# Minibinder edits against the 3-ketoacyl-[acyl-carrier-protein] reductase beta subunit

Target sequence: MDDLDNLFAVIQKDKGRLDIVVANAGISLLAPLGSITEEQFDNTFNINVKGVLFTAQKALPLLVDGGSIILMGSVSSVKGHPAASIYSASKASIRSFARCWSVDLKVRKIRVNTLSPGSVETTMLKSAANSGVVKPTFLNDLIGTVPMNRIASVDEISKAAVFLASDDSSYVTGIELFIDGGRGQI

Starting binder: FRKGPDGRSIILVVYASRDPLAASMVREIENRHAEISAERNRPEGLVVDLILADTATGEIRTITIR

None of these binders has been made or assayed; all structures and binding effects are predictions.

## The binder's helix and the loop before it

What A16->V/L21->F/E28->L does to predicted binding is weaken it. In the binder's helix, F21 reaches target V22, N24 and A161 but gives up M72 and V154, so the ring may fit this hydrophobic patch less well than leucine. Binder L28 trades target V162 for D155, putting a nonpolar group beside a charge. The loop edit at 16 keeps its contact with target A25. The starting design remains the parent.

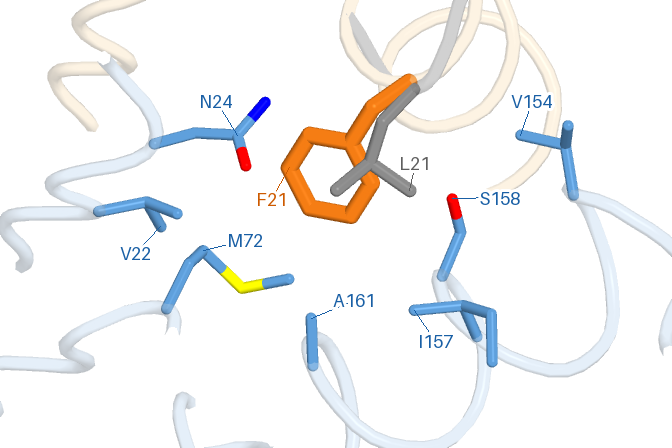
L21->F with target V22, M72, V154 and A161, the old side chain in gray, the new in orange and target residues in blue. Here and below, any dashes link polar atoms that lie close in one sampled model; the description keeps to bonds found in a majority of the models.

With A16->N/R27->I/R40->E, the binder likely ranks below the parent. Isoleucine at helix position 27 cannot keep arginine's salt bridge to target D155, a plausible source of the loss. Binder N16 still lies against target A25, and position 40 has no lasting contact either way.

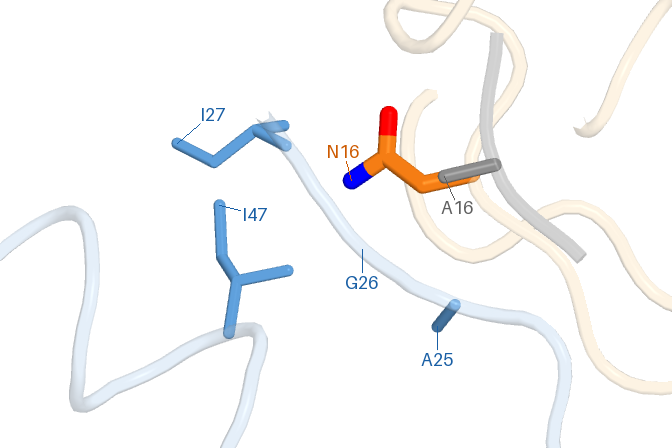
A16->N with target A25, G26, I27 and I47.

Should the binder carry S9->R/E28->L/D49->E, its affinity is expected to fall. Binder R9 gains contact with target D19, and E49 preserves the salt bridge to target K15. As in the first mutant, binder L28 and R32 both lose target V162, which casts suspicion on the shared edit.

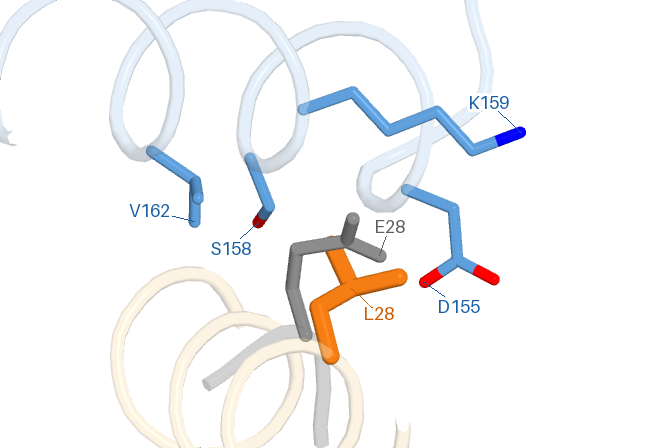
E28->L with target D155, S158, K159 and V162.

## The paired strand and its flanks

Predicted affinity following I10->V/E28->Y turns out far lower. Position 10 lies in the binder's first strand, which pairs with a target strand. The shorter valine loses target R17 but keeps its backbone hydrogen bonds to D19 and I20. Binder Y28 loses target S158, and R32 again leaves target V162. The bulky ring may disturb the helix, though neither edit is tested alone.

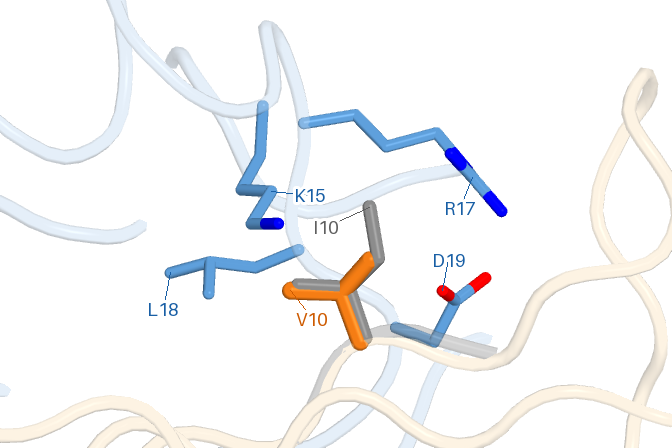
I10->V with target K15, R17, L18 and D19.

As a result of G4->N/P20->Q/D49->E, predicted affinity roughly holds. Binder N4, in a loop, hydrogen-bonds to target D19, and Q20, in the helix, adds hydrogen bonds to target T123. Binder E49 keeps its pairing with target K15. Exposed polar groups already bond to water, which may explain why the new bonds bring no clear gain. The parent is unchanged.

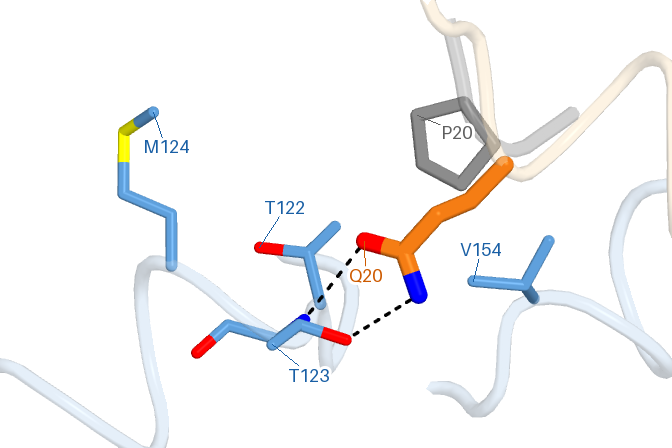
P20->Q with target T122, T123, M124 and V154.

What A16->V/D49->L does to predicted binding is weaken it sharply. The model cannot place this mutant reliably, so there are no new contacts to read. Leucine removes the charge that pairs the binder's second strand with target K15. That is a reasonable suspect, since the earlier valine at 16 still allowed a defined complex.

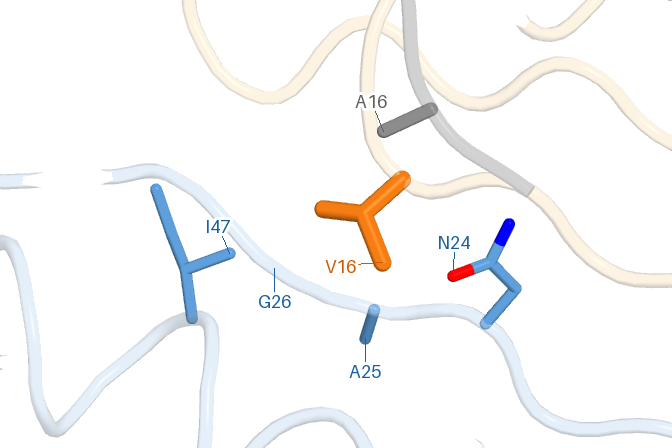
A16->V with target N24, A25, G26 and I47.

With L12->H/E28->D, the binder likely ranks far below the parent. Binder H12 keeps leucine's neighbors, target L7, F8, I11 and L18, but brings a polar ring into that hydrophobic pocket. Binder D28 hydrogen-bonds to target S158 and K159 while sitting close to the like charge of D155. Either mismatch could be costly.

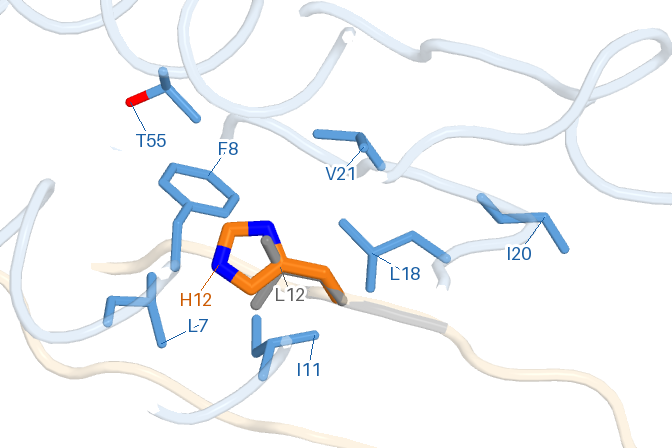
L12->H with target L7, F8, I11 and L18.

## The face of the helix

Should the binder carry L21->K/R27->M, its affinity is expected to fall. Binder K21 only grazes target N24, abandoning leucine's contacts with M72, V154, I157 and S158, a largely nonpolar patch ill suited to a charge. Methionine at 27, like isoleucine before it, forfeits the salt bridge to target D155.

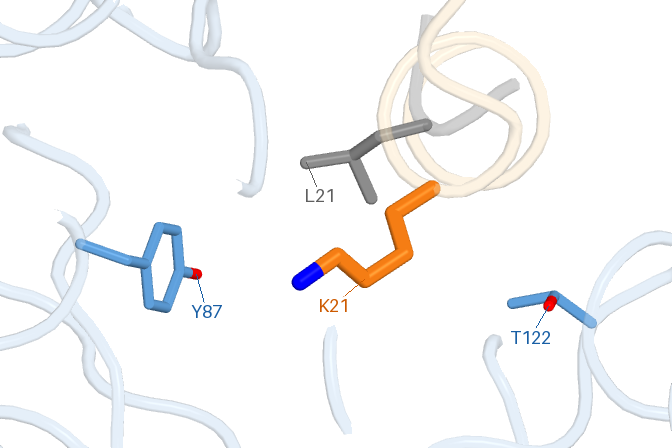
L21->K with target Y87 and T122, the old binder overlaid on the new pose.

Predicted affinity following I10->V/A22->E/E30->M turns out higher, and this mutant becomes the parent. Helix positions 22 and 30 previously made no stable contact. Now binder E22 forms a salt bridge with target K91, and M30 rests on target V22. The binder also settles differently, with its L21 and S24 meeting target M124 and its R32 pairing with target D155. Binder V10 keeps the strand's backbone bonds. It also appeared in a much poorer mutant, so the well-matched charge and nonpolar contact on the helix are the likelier contributors.

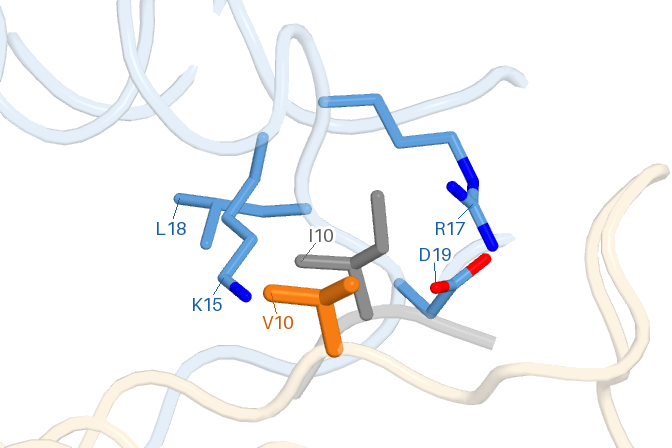
I10->V with target K15, R17, L18 and D19.

As a result of R8->F/M30->R/A53->L, predicted affinity decreases steeply. Binder F8 removes a like charge near target K15, but the backbone bond to target R17 goes, as does binder D6's salt bridge to that residue. Arginine at 30 loses methionine's nonpolar contact with target V22, while binder L53 stays on target L7. The pose moves and the contacts with target M124 disappear, apparently undoing part of the parent's arrangement.

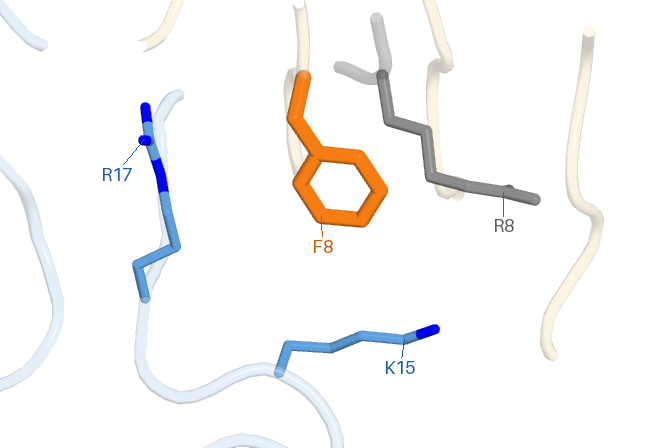
R8->F with target K15 and R17.

## The pocket beside the strand

What L12->A/S24->D/I36->R does to predicted binding is weaken it greatly. Binder A12 retains the backbone pairing but touches only target L18, probably leaving the pocket underfilled. Binder D24 adds a hydrogen bond to target M124's backbone. Binder R36 exchanges nonpolar contact with target V162 for a salt bridge to D155, at the price of approaching positively charged K159.

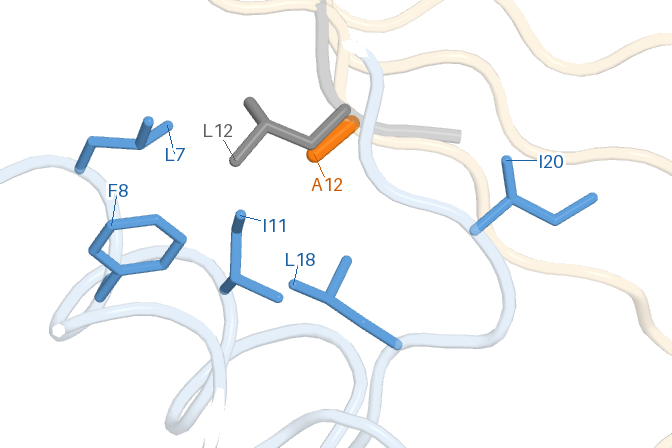
L12->A with target L7, F8, I11 and L18.

With L12->K/V14->T, the binder likely ranks well below the parent. Binder K12 reaches the same target residues as leucine, and T14 adds a hydrogen bond to target T55. The contacts alone do not explain the drop, but placing a charge among hydrophobic side chains usually costs energy.

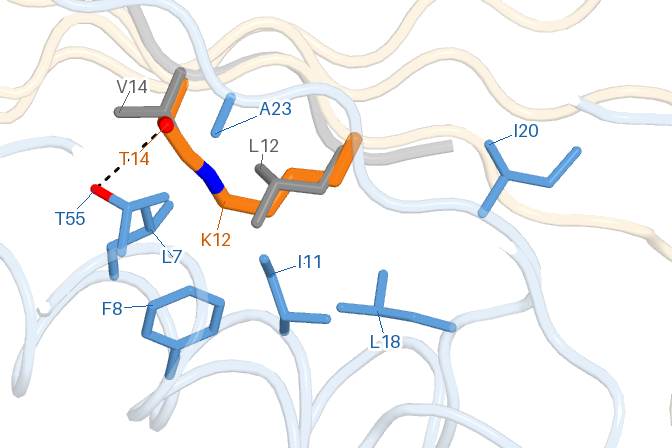
L12->K/V14->T with target L7, F8, I11, L18 and T55.

Should the binder carry V10->T/A16->V/I60->E, its affinity is expected to fall. Binder T10 keeps its backbone bonds but loses target K15, and E60, in the third strand, sets a carboxylate against target L7. These polar replacements may outweigh binder V16's added contact with target A25 and I47.

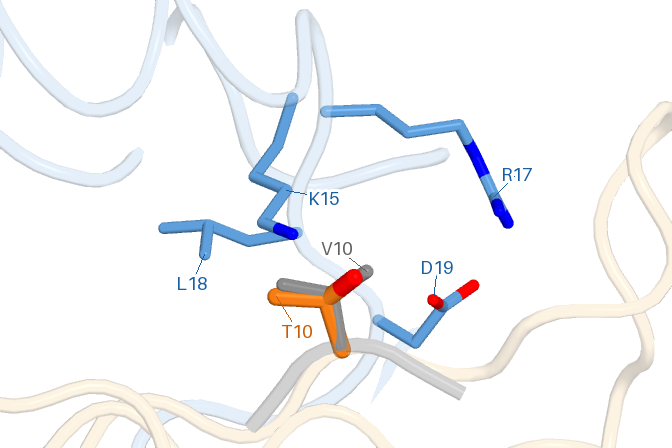
V10->T with target K15, R17, L18 and D19.

## Where the strand and helix flank the target

Predicted affinity following S9->Y/M30->I/R32->L turns out much lower. Binder Y9 gains target D19 and I20 and a hydrogen bond to A165, while I30 switches from target V22 to M72. Binder L32 loses the salt bridge to target D155 and only skims the surface. Losing that charge pair may matter most, though the edits are not separated.

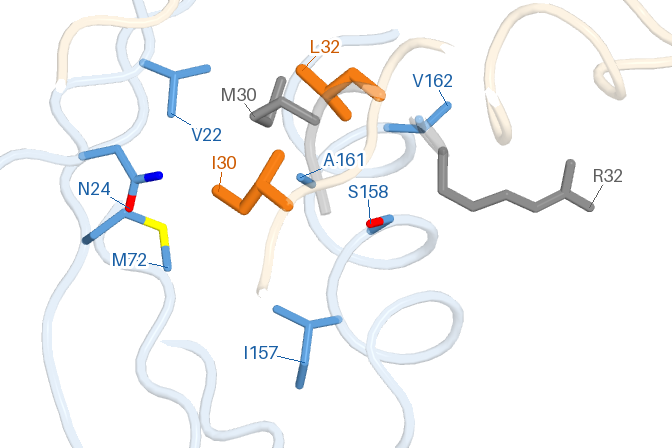
M30->I/R32->L with target V22, M72, S158 and V162.

As a result of S9->I/H33->A, predicted affinity increases, making this the new parent. Binder I9 meets target D19, which serine hardly reached, and its branched side chain suits a strand. Binder A33 gives up histidine's contacts with target A161 and V162 and sits against S158. Elsewhere, binder E22 gains a hydrogen bond to target Y87 and binder D19 one to target S28, though contacts with target R17 are lost. The small, helix-favoring alanine may let the helix seat better.

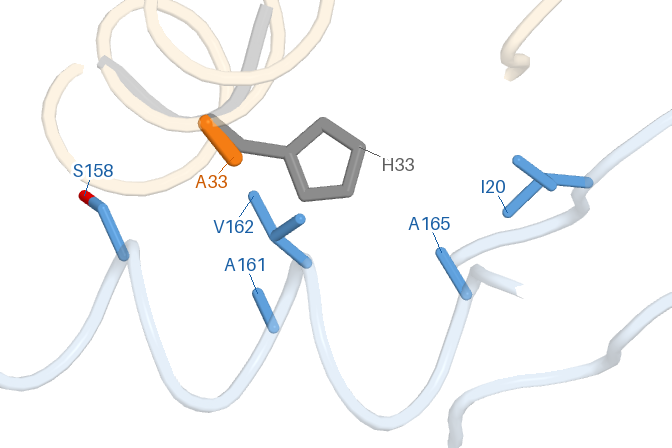
H33->A with target S158, A161, V162 and A165.

What K3->Y/L12->T/I29->M does to predicted binding is leave it about as is, so the parent stays. Binder Y3 finds no steady partner. Binder T12 loses target L7 and F8 but keeps I11 and L18 and adds V21, suggesting that the pocket tolerates a branched, uncharged residue. Binder M29 extends to target M72, L115 and A161, which may offset the lost hydrogen bonds to target S28 and Y87.

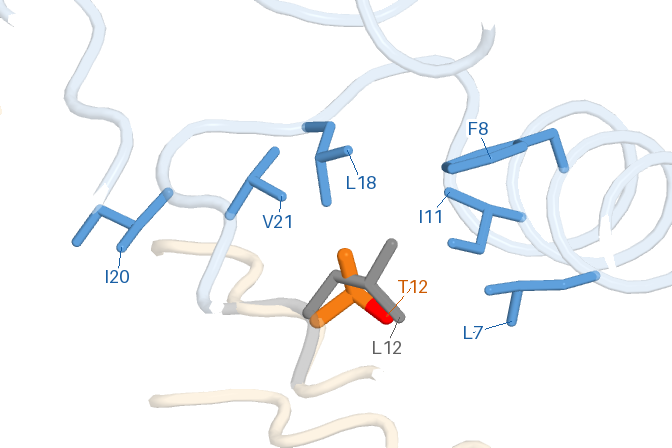
L12->T with target L7, F8, I11, L18 and V21.

With I11->L/V14->A/A16->N, the binder likely ranks above the parent, and these edits are kept. Binder L11 stays on target I20. Binder A14 loses target T55 but preserves backbone bonds to V22 and N24, while N16 settles against target A25 and I47. Binder D6 and R8 regain their bonds to target R17. A smaller residue at 14 may ease the neighboring loop into place; N16 also appeared in a poorer mutant and cannot take the credit alone.

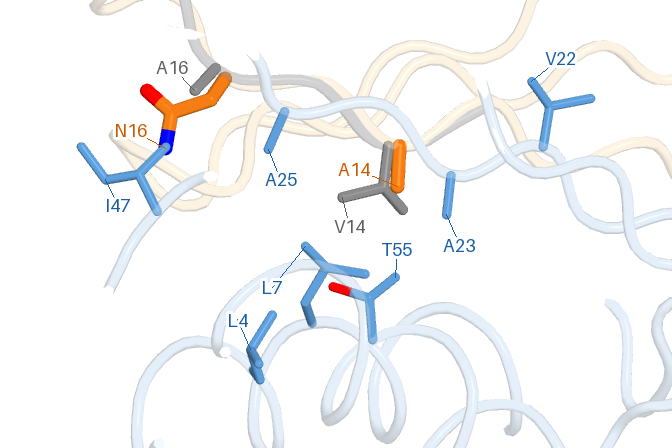
V14->A/A16->N with target V22, A25, I47 and T55.

## The whole interface

This last mutant is the best design, predicted to bind far better than the start, with a confidently modelled interface. It carries S9->I/I10->V/I11->L/V14->A/A16->N/A22->E/E30->M/H33->A.

Final binder: FRKGPDGRIVLLVAYNSRDPLEASMVREIMNRAAEISAERNRPEGLVVDLILADTATGEIRTITIR

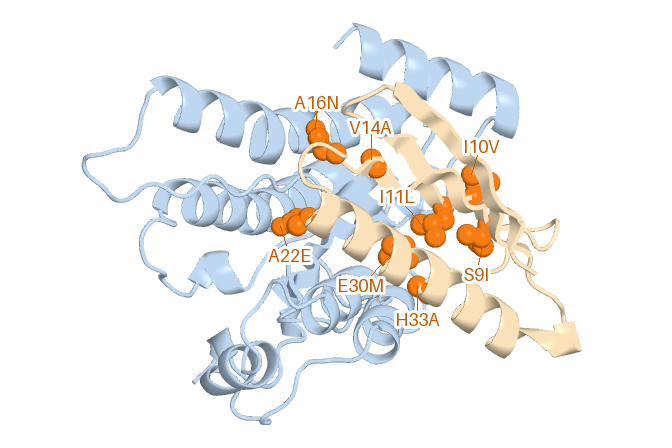
The final complex, with the target pale blue, the binder pale orange and side chains that differ from the start as orange spheres.

The predictions favor a binder strand whose positions 10, 12 and 14 pair by backbone bonds with target D19, I20, V22 and N24. Nonpolar residues suit 9 to 11, and alanine suffices at 14. Position 12 suits leucine, with threonine tolerated in one combination. Binder positions 51, 53 and 60 offer nonpolar cover for target L7, V10 and I11.

On the binder's helix, the predictions favor leucine at 21, methionine at 30, a small residue at 33 and a nonpolar one at 36. Charges work best opposite a partner: binder E22 with target K91, R32 with target D155, D6 with target R17, and an acid at 49 with target K15. Glutamate is worth keeping at binder position 28, where it ends up hydrogen-bonded to target T123.

Although edits always come in groups, the predictions argue against breaking those charge pairs, putting lysine, histidine or alanine at binder position 12, and adding polar contacts at the expense of hydrophobic fit.